The target is the H15 domain of histone H1C from Xenopus laevis.

Target sequence: SGPSASELIVKSVSASKERGGVSLAALKKALAAGGYNVERNNSRLKLALKALVTKGTLTQVKGSGASGSFKLNK

Starting antibody Fv, numbered sequentially along each chain: VH: QVQLVQSGAEVKKPGASVKVSCKASGYTFTDDGMHWVRQAPGQGLEWVGWIVPGEGYTFYAQKFRGRVTMTRDTSISTAYMELSRLRSDDTAVYYCARDPDDTSFSWGGFAPWGRGTLVTVSS VL: QAVLTQPPSVSGAPGQRVTISCTGSSSNSGAFIDVHWYQQLPGTAPKLLIYENNKRPSGVPDRFSGSKSGTSASLAITGLQAEDEADYYCQSYASGLSAFVFGGGTQLTVL

This is the structural model for those sequences.
Amino acid sequence: SGPSASELIVKSVSASKERGGVSLAALKKALAAGGYNVERNNSRLKLALKALVTKGTLTQVKGSGASGSFKLNK
Amino acid sequence: QVQLVQSGAEVKKPGASVKVSCKASGYTFTDDGMHWVRQAPGQGLEWVGWIVPGEGYTFYAQKFRGRVTMTRDTSISTAYMELSRLRSDDTAVYYCARDPDDTSFSWGGFAPWGRGTLVTVSS
Amino acid sequence: QAVLTQPPSVSGAPGQRVTISCTGSSSNSGAFIDVHWYQQLPGTAPKLLIYENNKRPSGVPDRFSGSKSGTSASLAITGLQAEDEADYYCQSYASGLSAFVFGGGTQLTVL
């Protein structure tokens, strides 16, 4: 079995050089480039991202809806 | 059409536990978060916690940690909230509410809500 | 310790405009990324009225509108009707608490 959506999200955000965080659009592109079927799993991707922020693994740092950006929480 | 059907009213004594159910229909249960919100008589809305139904991850408001357990059974699209060591100030209507994906990754905007389950805690 | 502050009550005459404010009480509550509004008619469950600051779900009349600026949000109701008499709650996410939060509620009376 492959890595979970949560694992892929954390890897992608961790790998980013962007100081202002990773947007949802940029995250989707990165996961798609790695072979994750973003179109089929859009809802689960969003829910995993919300869970990671609620858990405190990530912080949402600007924007709302699709314009939000995400960073690793210290 | 999306519906959330909750279990019936409960009367409990202090120290007991209660488990409220919320059966979802009209959408893919594992696609959306499920929240629990309570409202004491004459009071405002108070967030209790939420569950990610697919993976079962739970998140509770600090006030309820150690007394609340949220679970689900994905085979029957049903979420549960159990509150233990009940006190009289736990008397409230307990609502389940769906956190839909179609609100564009917003933090909230719950729709629909269940009709609520009155839990009365009295000696 | 309310994170979102609402006036406890507002009133208006039929046909008038009323506004209900929702103000963040501290920077420790985190950014108010989105503010949502719910209407609760007497004896009923809350109903989503406005989501993502200013969007209306299907079936909500356009006389209900929302706005947000910084840590302050507002619900406006124009053409006030008797059936608008209800409690109104704002809701957001407080990142400093890792929690979804509601304002204390505003009782709207239609005179």
């Amino acid at each position: 079995s492959g890595p979970s959506a949560s694992e892929l999200i954390v890897k992608s955000v961790s790998a980013s050089k962007e100081r202002g965080g990773v947007s949802l659009a940029a995250l989707k592109k990165a996961l798609a480039a790695g072979g994750y079927n973003v179109e089929r799993n859009n809802s689960r991707l969003k829910l995993a991202l919300k869970a990671l922020v609620t858990k405190g693994t990530l912080t949402q740092v600007k924007g709302s809806g699709a314009s939000g950006s995400f960073k690793l929480n210290k | 059409q999306v519906q959330l059907v909750q279990s019936g009213a409960e009367v409990k004594k202090p120290g007991a536990s209660v488990k409220v159910s919320c059966k979802a229909s009209g959408y893919t249960f594992t696609d959306d978060g499920m929240h629990w919100v309570r409202q004491a008589p004459g009071q405002g809305l108070e967030w209790v916690g939420w569950i990610v139904p697919g993976e079962g991850y739970t998140f509770y408001a600090q006030k309820f940690r150690g007394r609340v357990t949220m679970t689900r059974d994905t085979s029957i699209s049903t979420a549960y909230m159990e509150l233990s060591r009940l006190r009289s100030d736990d008397t409230a209507v307990y609502y389940c509410a769906r956190d839909p994906d179609d609100t564009s990754f917003s933090w909230g905007g719950f729709a629909p809500w269940g009709r609520g389950t009155l839990v009365t805690v009295s000696s | 310790q309310a994170v979102l502050t609402q006036p406890p009550s507002v009133s208006g005459a039929p046909g008038q405009r009323v506004t209900i404010s929702c103000t963040g009480s501290s920077s420790n509550s985190g950014a108010f990324i989105d503010v949502h509004w719910y209407q609760q008619l007497p004896g009923t469950a809350p109903k989503l009225l406005i989501y993502e600051n200013n969007k209306r779900p299907s079936g909500v009349p356009d006389r209900f509108s929302g706005s947000k600026s910084g840590t302050s949000a507002s619900l406006a109701i124009t053409g006030l009707q008797a059936e608008d008499e209800a409690d109104y709650y704002c809701q957001s996410y407080a990142s400093g608490l890792s929690a979804f939060v509601f304002g204390g509620g505003t009782q709207l009376t239609v005179l």

All structures and binding outcomes here are computed predictions, not assay results.

## Mutant 1

Would VH G33→L/VL I33→L be considered an affinity-maturing change?

Prediction: No, affinity stays about flat, and the starting design remains the baseline. In CDR-H1, leucine rests against target L47, which glycine only grazes. In CDR-L1, packing on target Q60 and S64 dwindles to a brush with Q60. VH Y57 gains target A51 while VH W50 loses L47, so gains and losses may cancel.

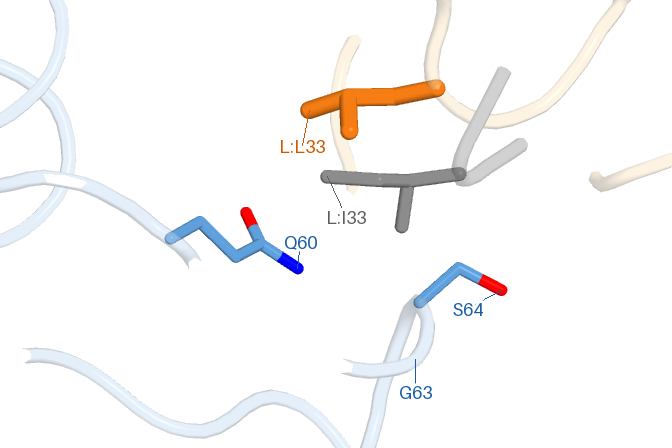
VL I33→L near target Q60, G63 and S64, with the old side chain gray, the new one orange and target residues blue. Each close-up shows one of several predicted models, with close polar atoms joined by dashes; the text follows the consensus of the predictions, so the two can differ.

## Mutant 2

Briefly: VH F105→R and binding?

Prediction: Impairs it. The CDR-H3 phenylalanine lies against target K46, L49, K50, G65 and F70, whereas the arginine mutant cannot be placed reliably. A positive charge probably suits this lysine-flanked hydrophobic patch poorly.

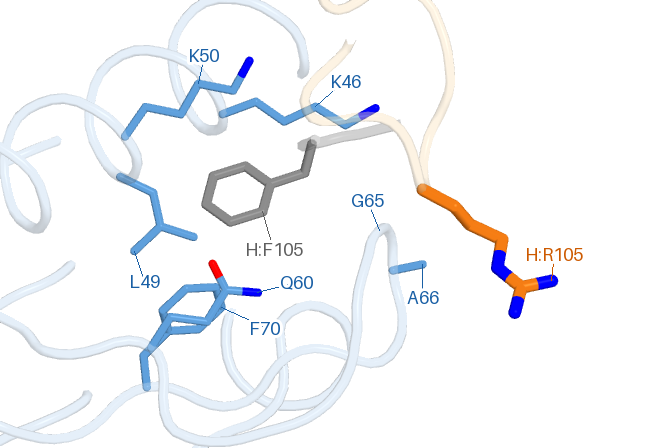
VH F105→R, overlaid on the baseline pose, among target K46, L49, K50 and F70.

## Mutant 3

Would you keep the VH F105→W/VL Y93→H mutant or drop it?

Prediction: Drop it; binding suffers. In the baseline, VH F105 occupies its patch and VL Y93, in CDR-L3, skims target V53 and T54. The mutant's pose is uncertain. Tryptophan may be too bulky, but either edit could be responsible.

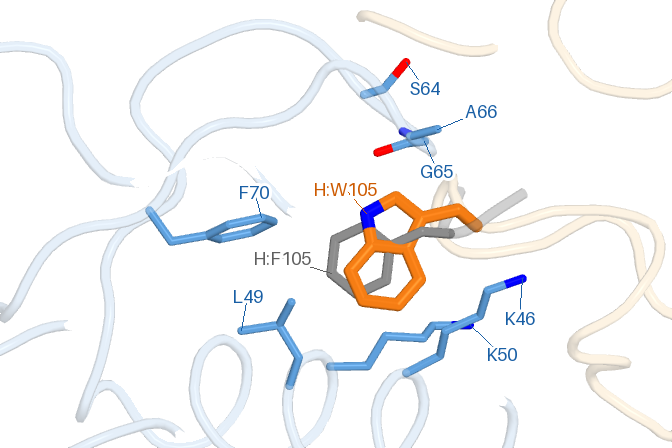
VH F105→W among target K46, L49, K50 and F70.

## Mutant 4

With VH G54→F/Y57→G, is binding tightened or loosened?

Prediction: Tightened, by the look of it, and this becomes the baseline. Neither original CDR-H2 residue touches the target steadily. VH F54 now meets helical target residues R44, L47 and A48, while VH G57 makes no lasting contact. The ring plausibly buries nonpolar surface, though this pair cannot apportion the credit.

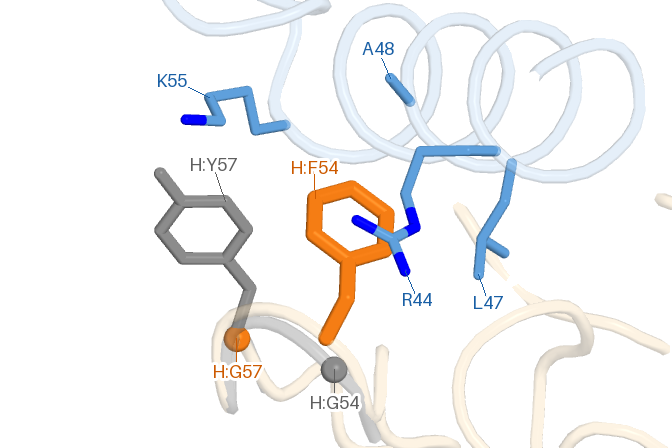
VH G54→F/Y57→G with target R44, L47, A48 and K55.

## Mutant 5

Would you expect VH D31→E/D99→R to loosen the binder's hold?

Prediction: Yes, it loosens. Either acid at CDR-H1 position 31 touches target S43. In CDR-H3, however, the salt bridge from D99 to target K50 gives way to two neighboring positive charges. Repulsion is the likely cause, although neither edit is tried alone.

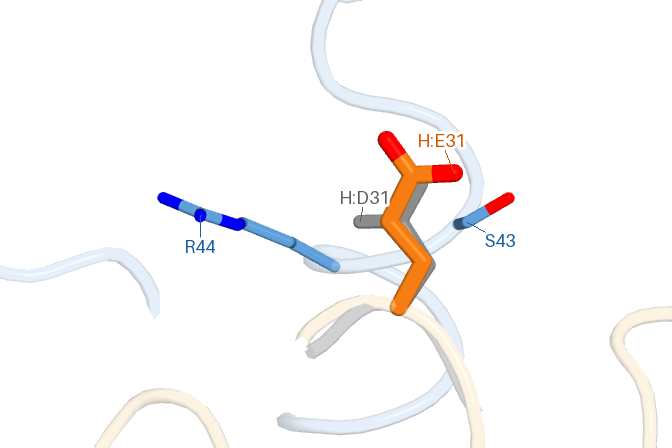
VH D31→E beside target S43 and R44.

## Mutant 6

In short, what is the expected effect of VL F32→I on binding?

Prediction: Essentially none, so the baseline stands. Neither side chain at this CDR-L1 position engages the target consistently.

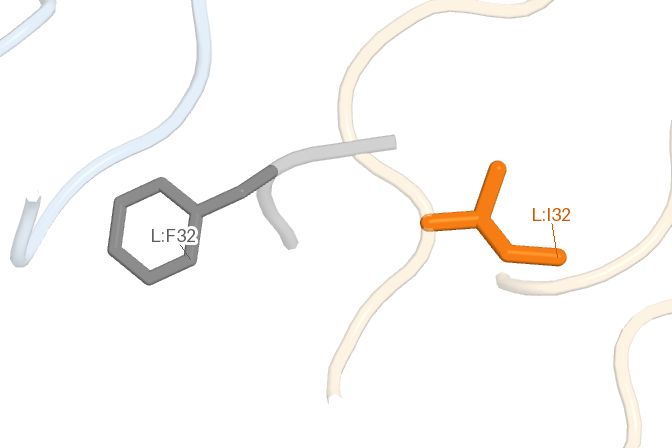
VL F32→I, with the baseline overlaid on the mutant's pose and no target residue near enough to draw.

## Mutant 7

Would VH P53→R count as affinity maturation?

Prediction: No, it erodes affinity severely. The proline only brushes target L47, yet the mutant has no dependable pose. Proline may shape CDR-H2 for its neighbors, or arginine may fit badly beside the basic target helix.

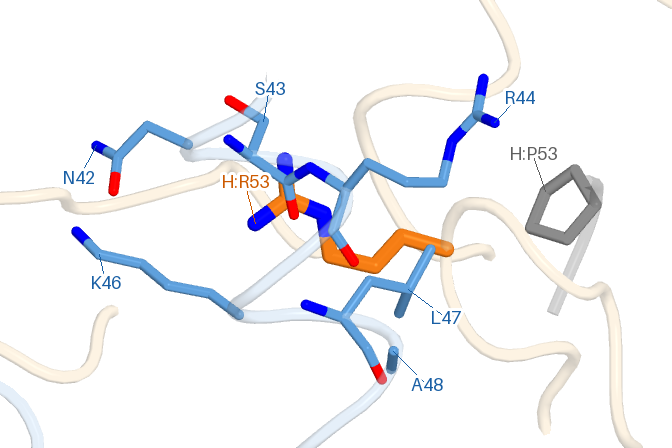
VH P53→R, overlaid on the baseline pose, near target S43, R44, K46 and L47.

## Mutant 8

Briefly: VL A31→Q and binding?

Prediction: No appreciable effect, and the edit is not carried forward. Alanine in CDR-L1 has no stable contact, while glutamine just reaches target Q60 and G63. VH F105 picks up target L24 and VL I33 picks up Q60, without evident benefit.

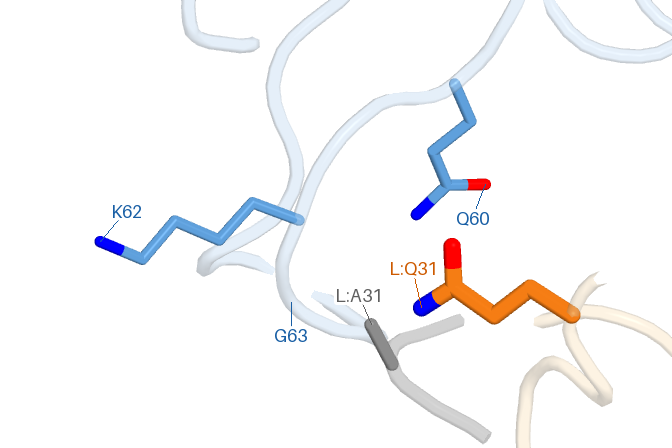
VL A31→Q near target Q60, K62 and G63, with the baseline overlaid on the mutant's pose.

## Mutant 9

Would you keep or drop VH P53→N/F59→R?

Prediction: Drop it; binding suffers. Asparagine loses proline's slight touch on target L47. Also in CDR-H2, F59 covers target A51, T54 and K55, whereas arginine keeps only T54, adding a hydrogen bond to its backbone. VH E55 gains a hydrogen bond to target S6, but VH F54 loses target A48. Reduced packing and an altered loop could both contribute.

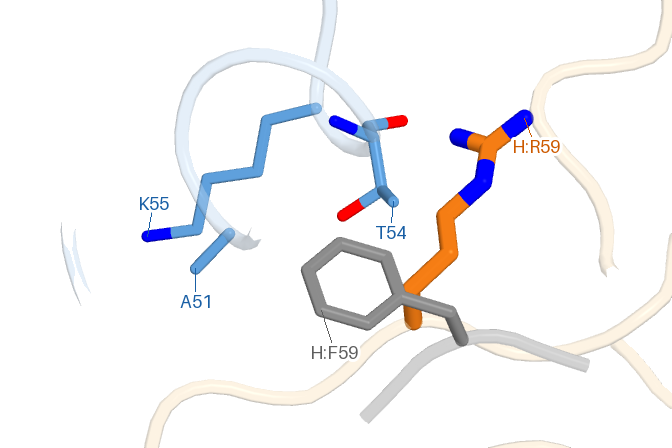
VH F59→R beside target A51, T54 and K55.

## Mutant 10

Does VL I33→D tighten or loosen binding?

Prediction: It appears to tighten it, giving a new baseline. In this background, neither residue contacts the target steadily, and the only gain is VH F105 against target L24. That contact also appears in mutant 8, so it hardly explains the result. Longer-range attraction to the lysine-rich target is one possibility.

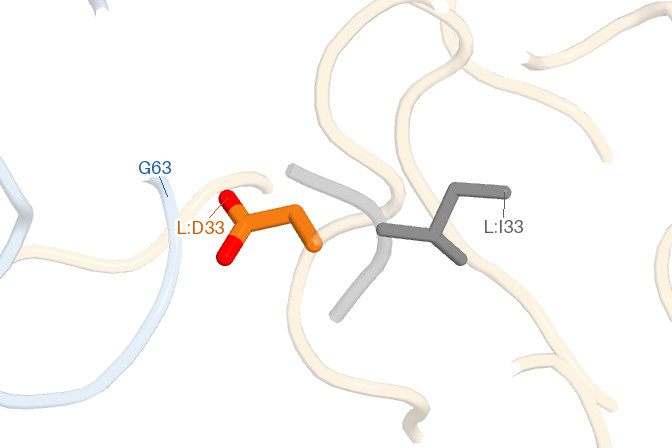
VL I33→D near target G63.

## Mutant 11

Would you expect VH G57→Y to loosen the hold on the target?

Prediction: Yes, it loosens. Tyrosine reaches target S6 and K55 only faintly, where glycine has no regular partner. VH E55 gains a hydrogen bond to S6, but VH F54 loses target L47 and A48, and VH F105 loses target L24. In this setting, the added ring seems to disturb better packing than it supplies.

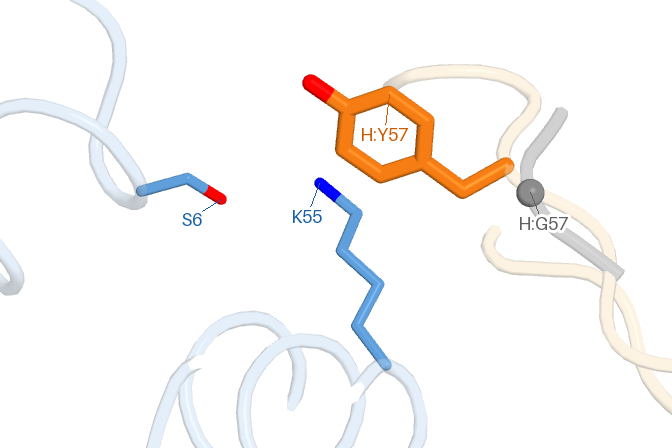
VH G57→Y near target S6 and K55.

## Mutant 12

A short answer, please: how should VH S106→Y affect binding?

Prediction: It is expected to diminish binding. Both CDR-H3 residues make a backbone hydrogen bond to target K50, so the ring adds no new partner. Neighboring VH F105 loses target S67, suggesting that the bulk nudges the loop.

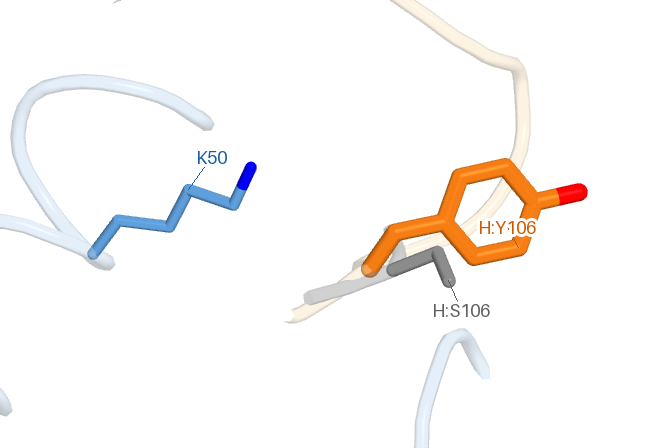
VH S106→Y beside target K50.

## Mutant 13

Would VH D32→Y be considered affinity-maturing?

Prediction: Yes, it matures affinity and joins the baseline. The CDR-H1 aspartate merely grazes target L47, while tyrosine sits against target S43 and hydrogen-bonds to it. VH D31 shifts from S43 to target R44, VH D101 stops packing on S43, and VH V52 takes over target A51 from VH F59. VH E55 also forms a salt bridge with target K55. Tyrosine's reach and these rearrangements may both help.

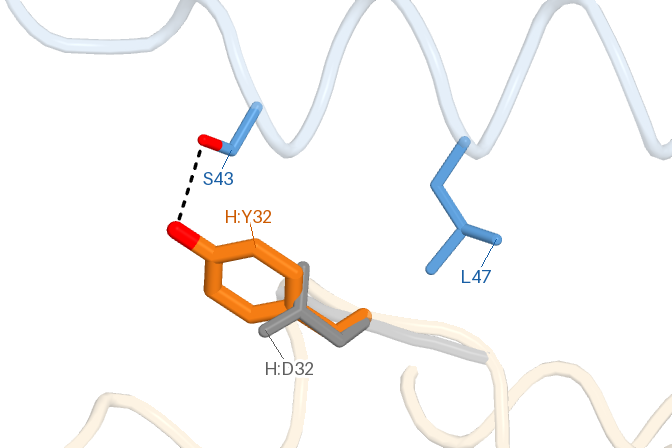
VH D32→Y with target S43 and L47.

## Mutant 14

Briefly: VH F54→Y/G57→Y and binding?

Prediction: Improves it, and both edits enter the baseline. VH Y54 retains the ring's contacts with target R44, L47 and A48 and adds a hydrogen bond to target S6. Unlike glycine, VH Y57 lies against target T54 and K55, while VH F59 loses K55. Since G57→Y alone hurts in mutant 11, its value probably depends on its surroundings, which now include VH Y54 and Y32.

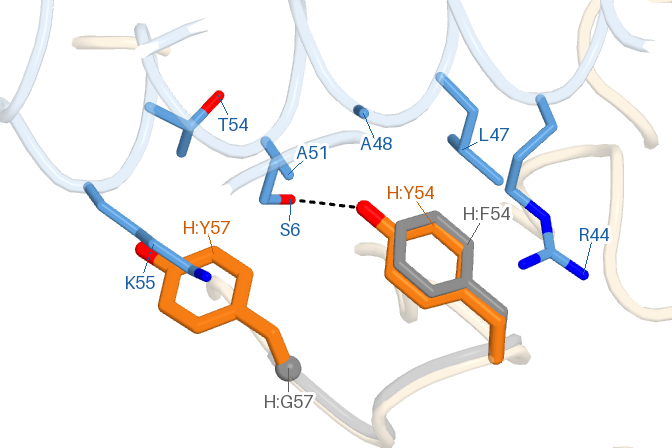
VH F54→Y/G57→Y with target S6, R44, L47, A48, T54 and K55.

## Mutant 15

Would you keep the VH W107→E mutant or drop it?

Prediction: Drop it; binding suffers greatly. The CDR-H3 tryptophan presses against target K50 and V53 and hydrogen-bonds to Q60 on a target strand. With glutamate, no trustworthy pose emerges. A complementary charge apparently cannot replace the large ring.

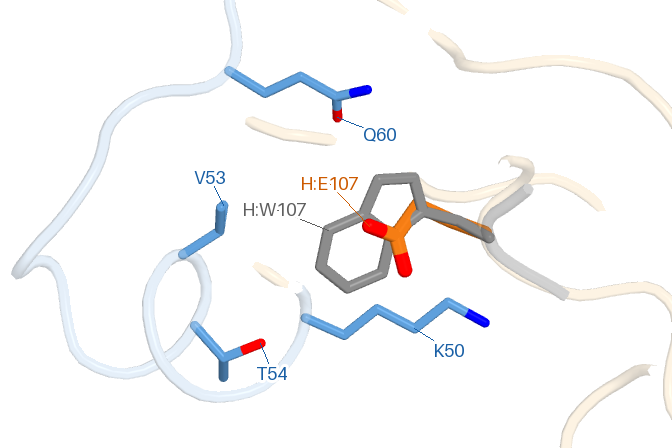
VH W107→E, overlaid on the baseline pose, near target K50, V53, T54 and Q60.

## What the predictions favor

The best design overall is mutant 14, which differs from the start by VH D32→Y/VH G54→Y/VL I33→D. It is predicted to bind far better than the start, with a confidently modelled interface.

Its sequence: VH: QVQLVQSGAEVKKPGASVKVSCKASGYTFTDYGMHWVRQAPGQGLEWVGWIVPYEGYTFYAQKFRGRVTMTRDTSISTAYMELSRLRSDDTAVYYCARDPDDTSFSWGGFAPWGRGTLVTVSS VL: QAVLTQPPSVSGAPGQRVTISCTGSSSNSGAFDDVHWYQQLPGTAPKLLIYENNKRPSGVPDRFSGSKSGTSASLAITGLQAEDEADYYCQSYASGLSAFVFGGGTQLTVL

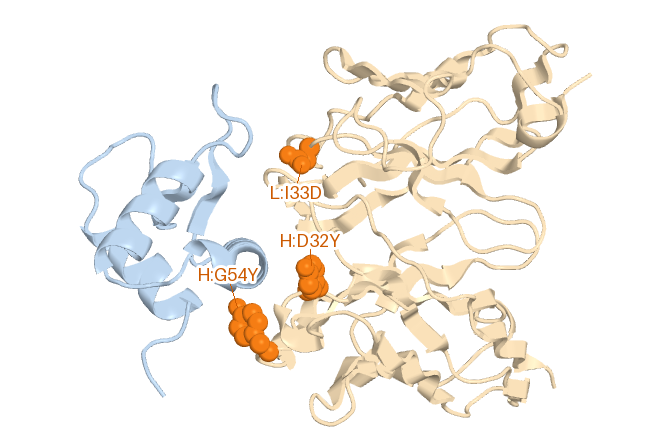
The final complex, with the target pale blue, the binder pale orange and side chains that differ from the start as orange spheres.

The predictions favor aromatic side chains along the target helix from S43 to K55. In CDR-H3, that means F105 against target L49, F70 and nearby lysines, and W107 spanning target K50, V53 and Q60. Tyrosines at VH 32 and 54 combine packing with hydrogen bonds, while VH W50 and V52 cover target L47. VH Y57 is favored only in combination, here alongside those two tyrosines.

The models also favor acids facing basic target residues. In the final complex, VH D99 pairs with K50, VH D31 with R44, VH E55 with K55, and VL D33 with K62.

They disfavor arginine at VH 53 or 105, glutamate at VH 107, and a bulky ring in place of VH S106. Arginine at VH 59 or 99 and tryptophan at VH 105 also look unfavorable, though only paired edits support this. The edits at VL 31 and 32 make little predicted difference.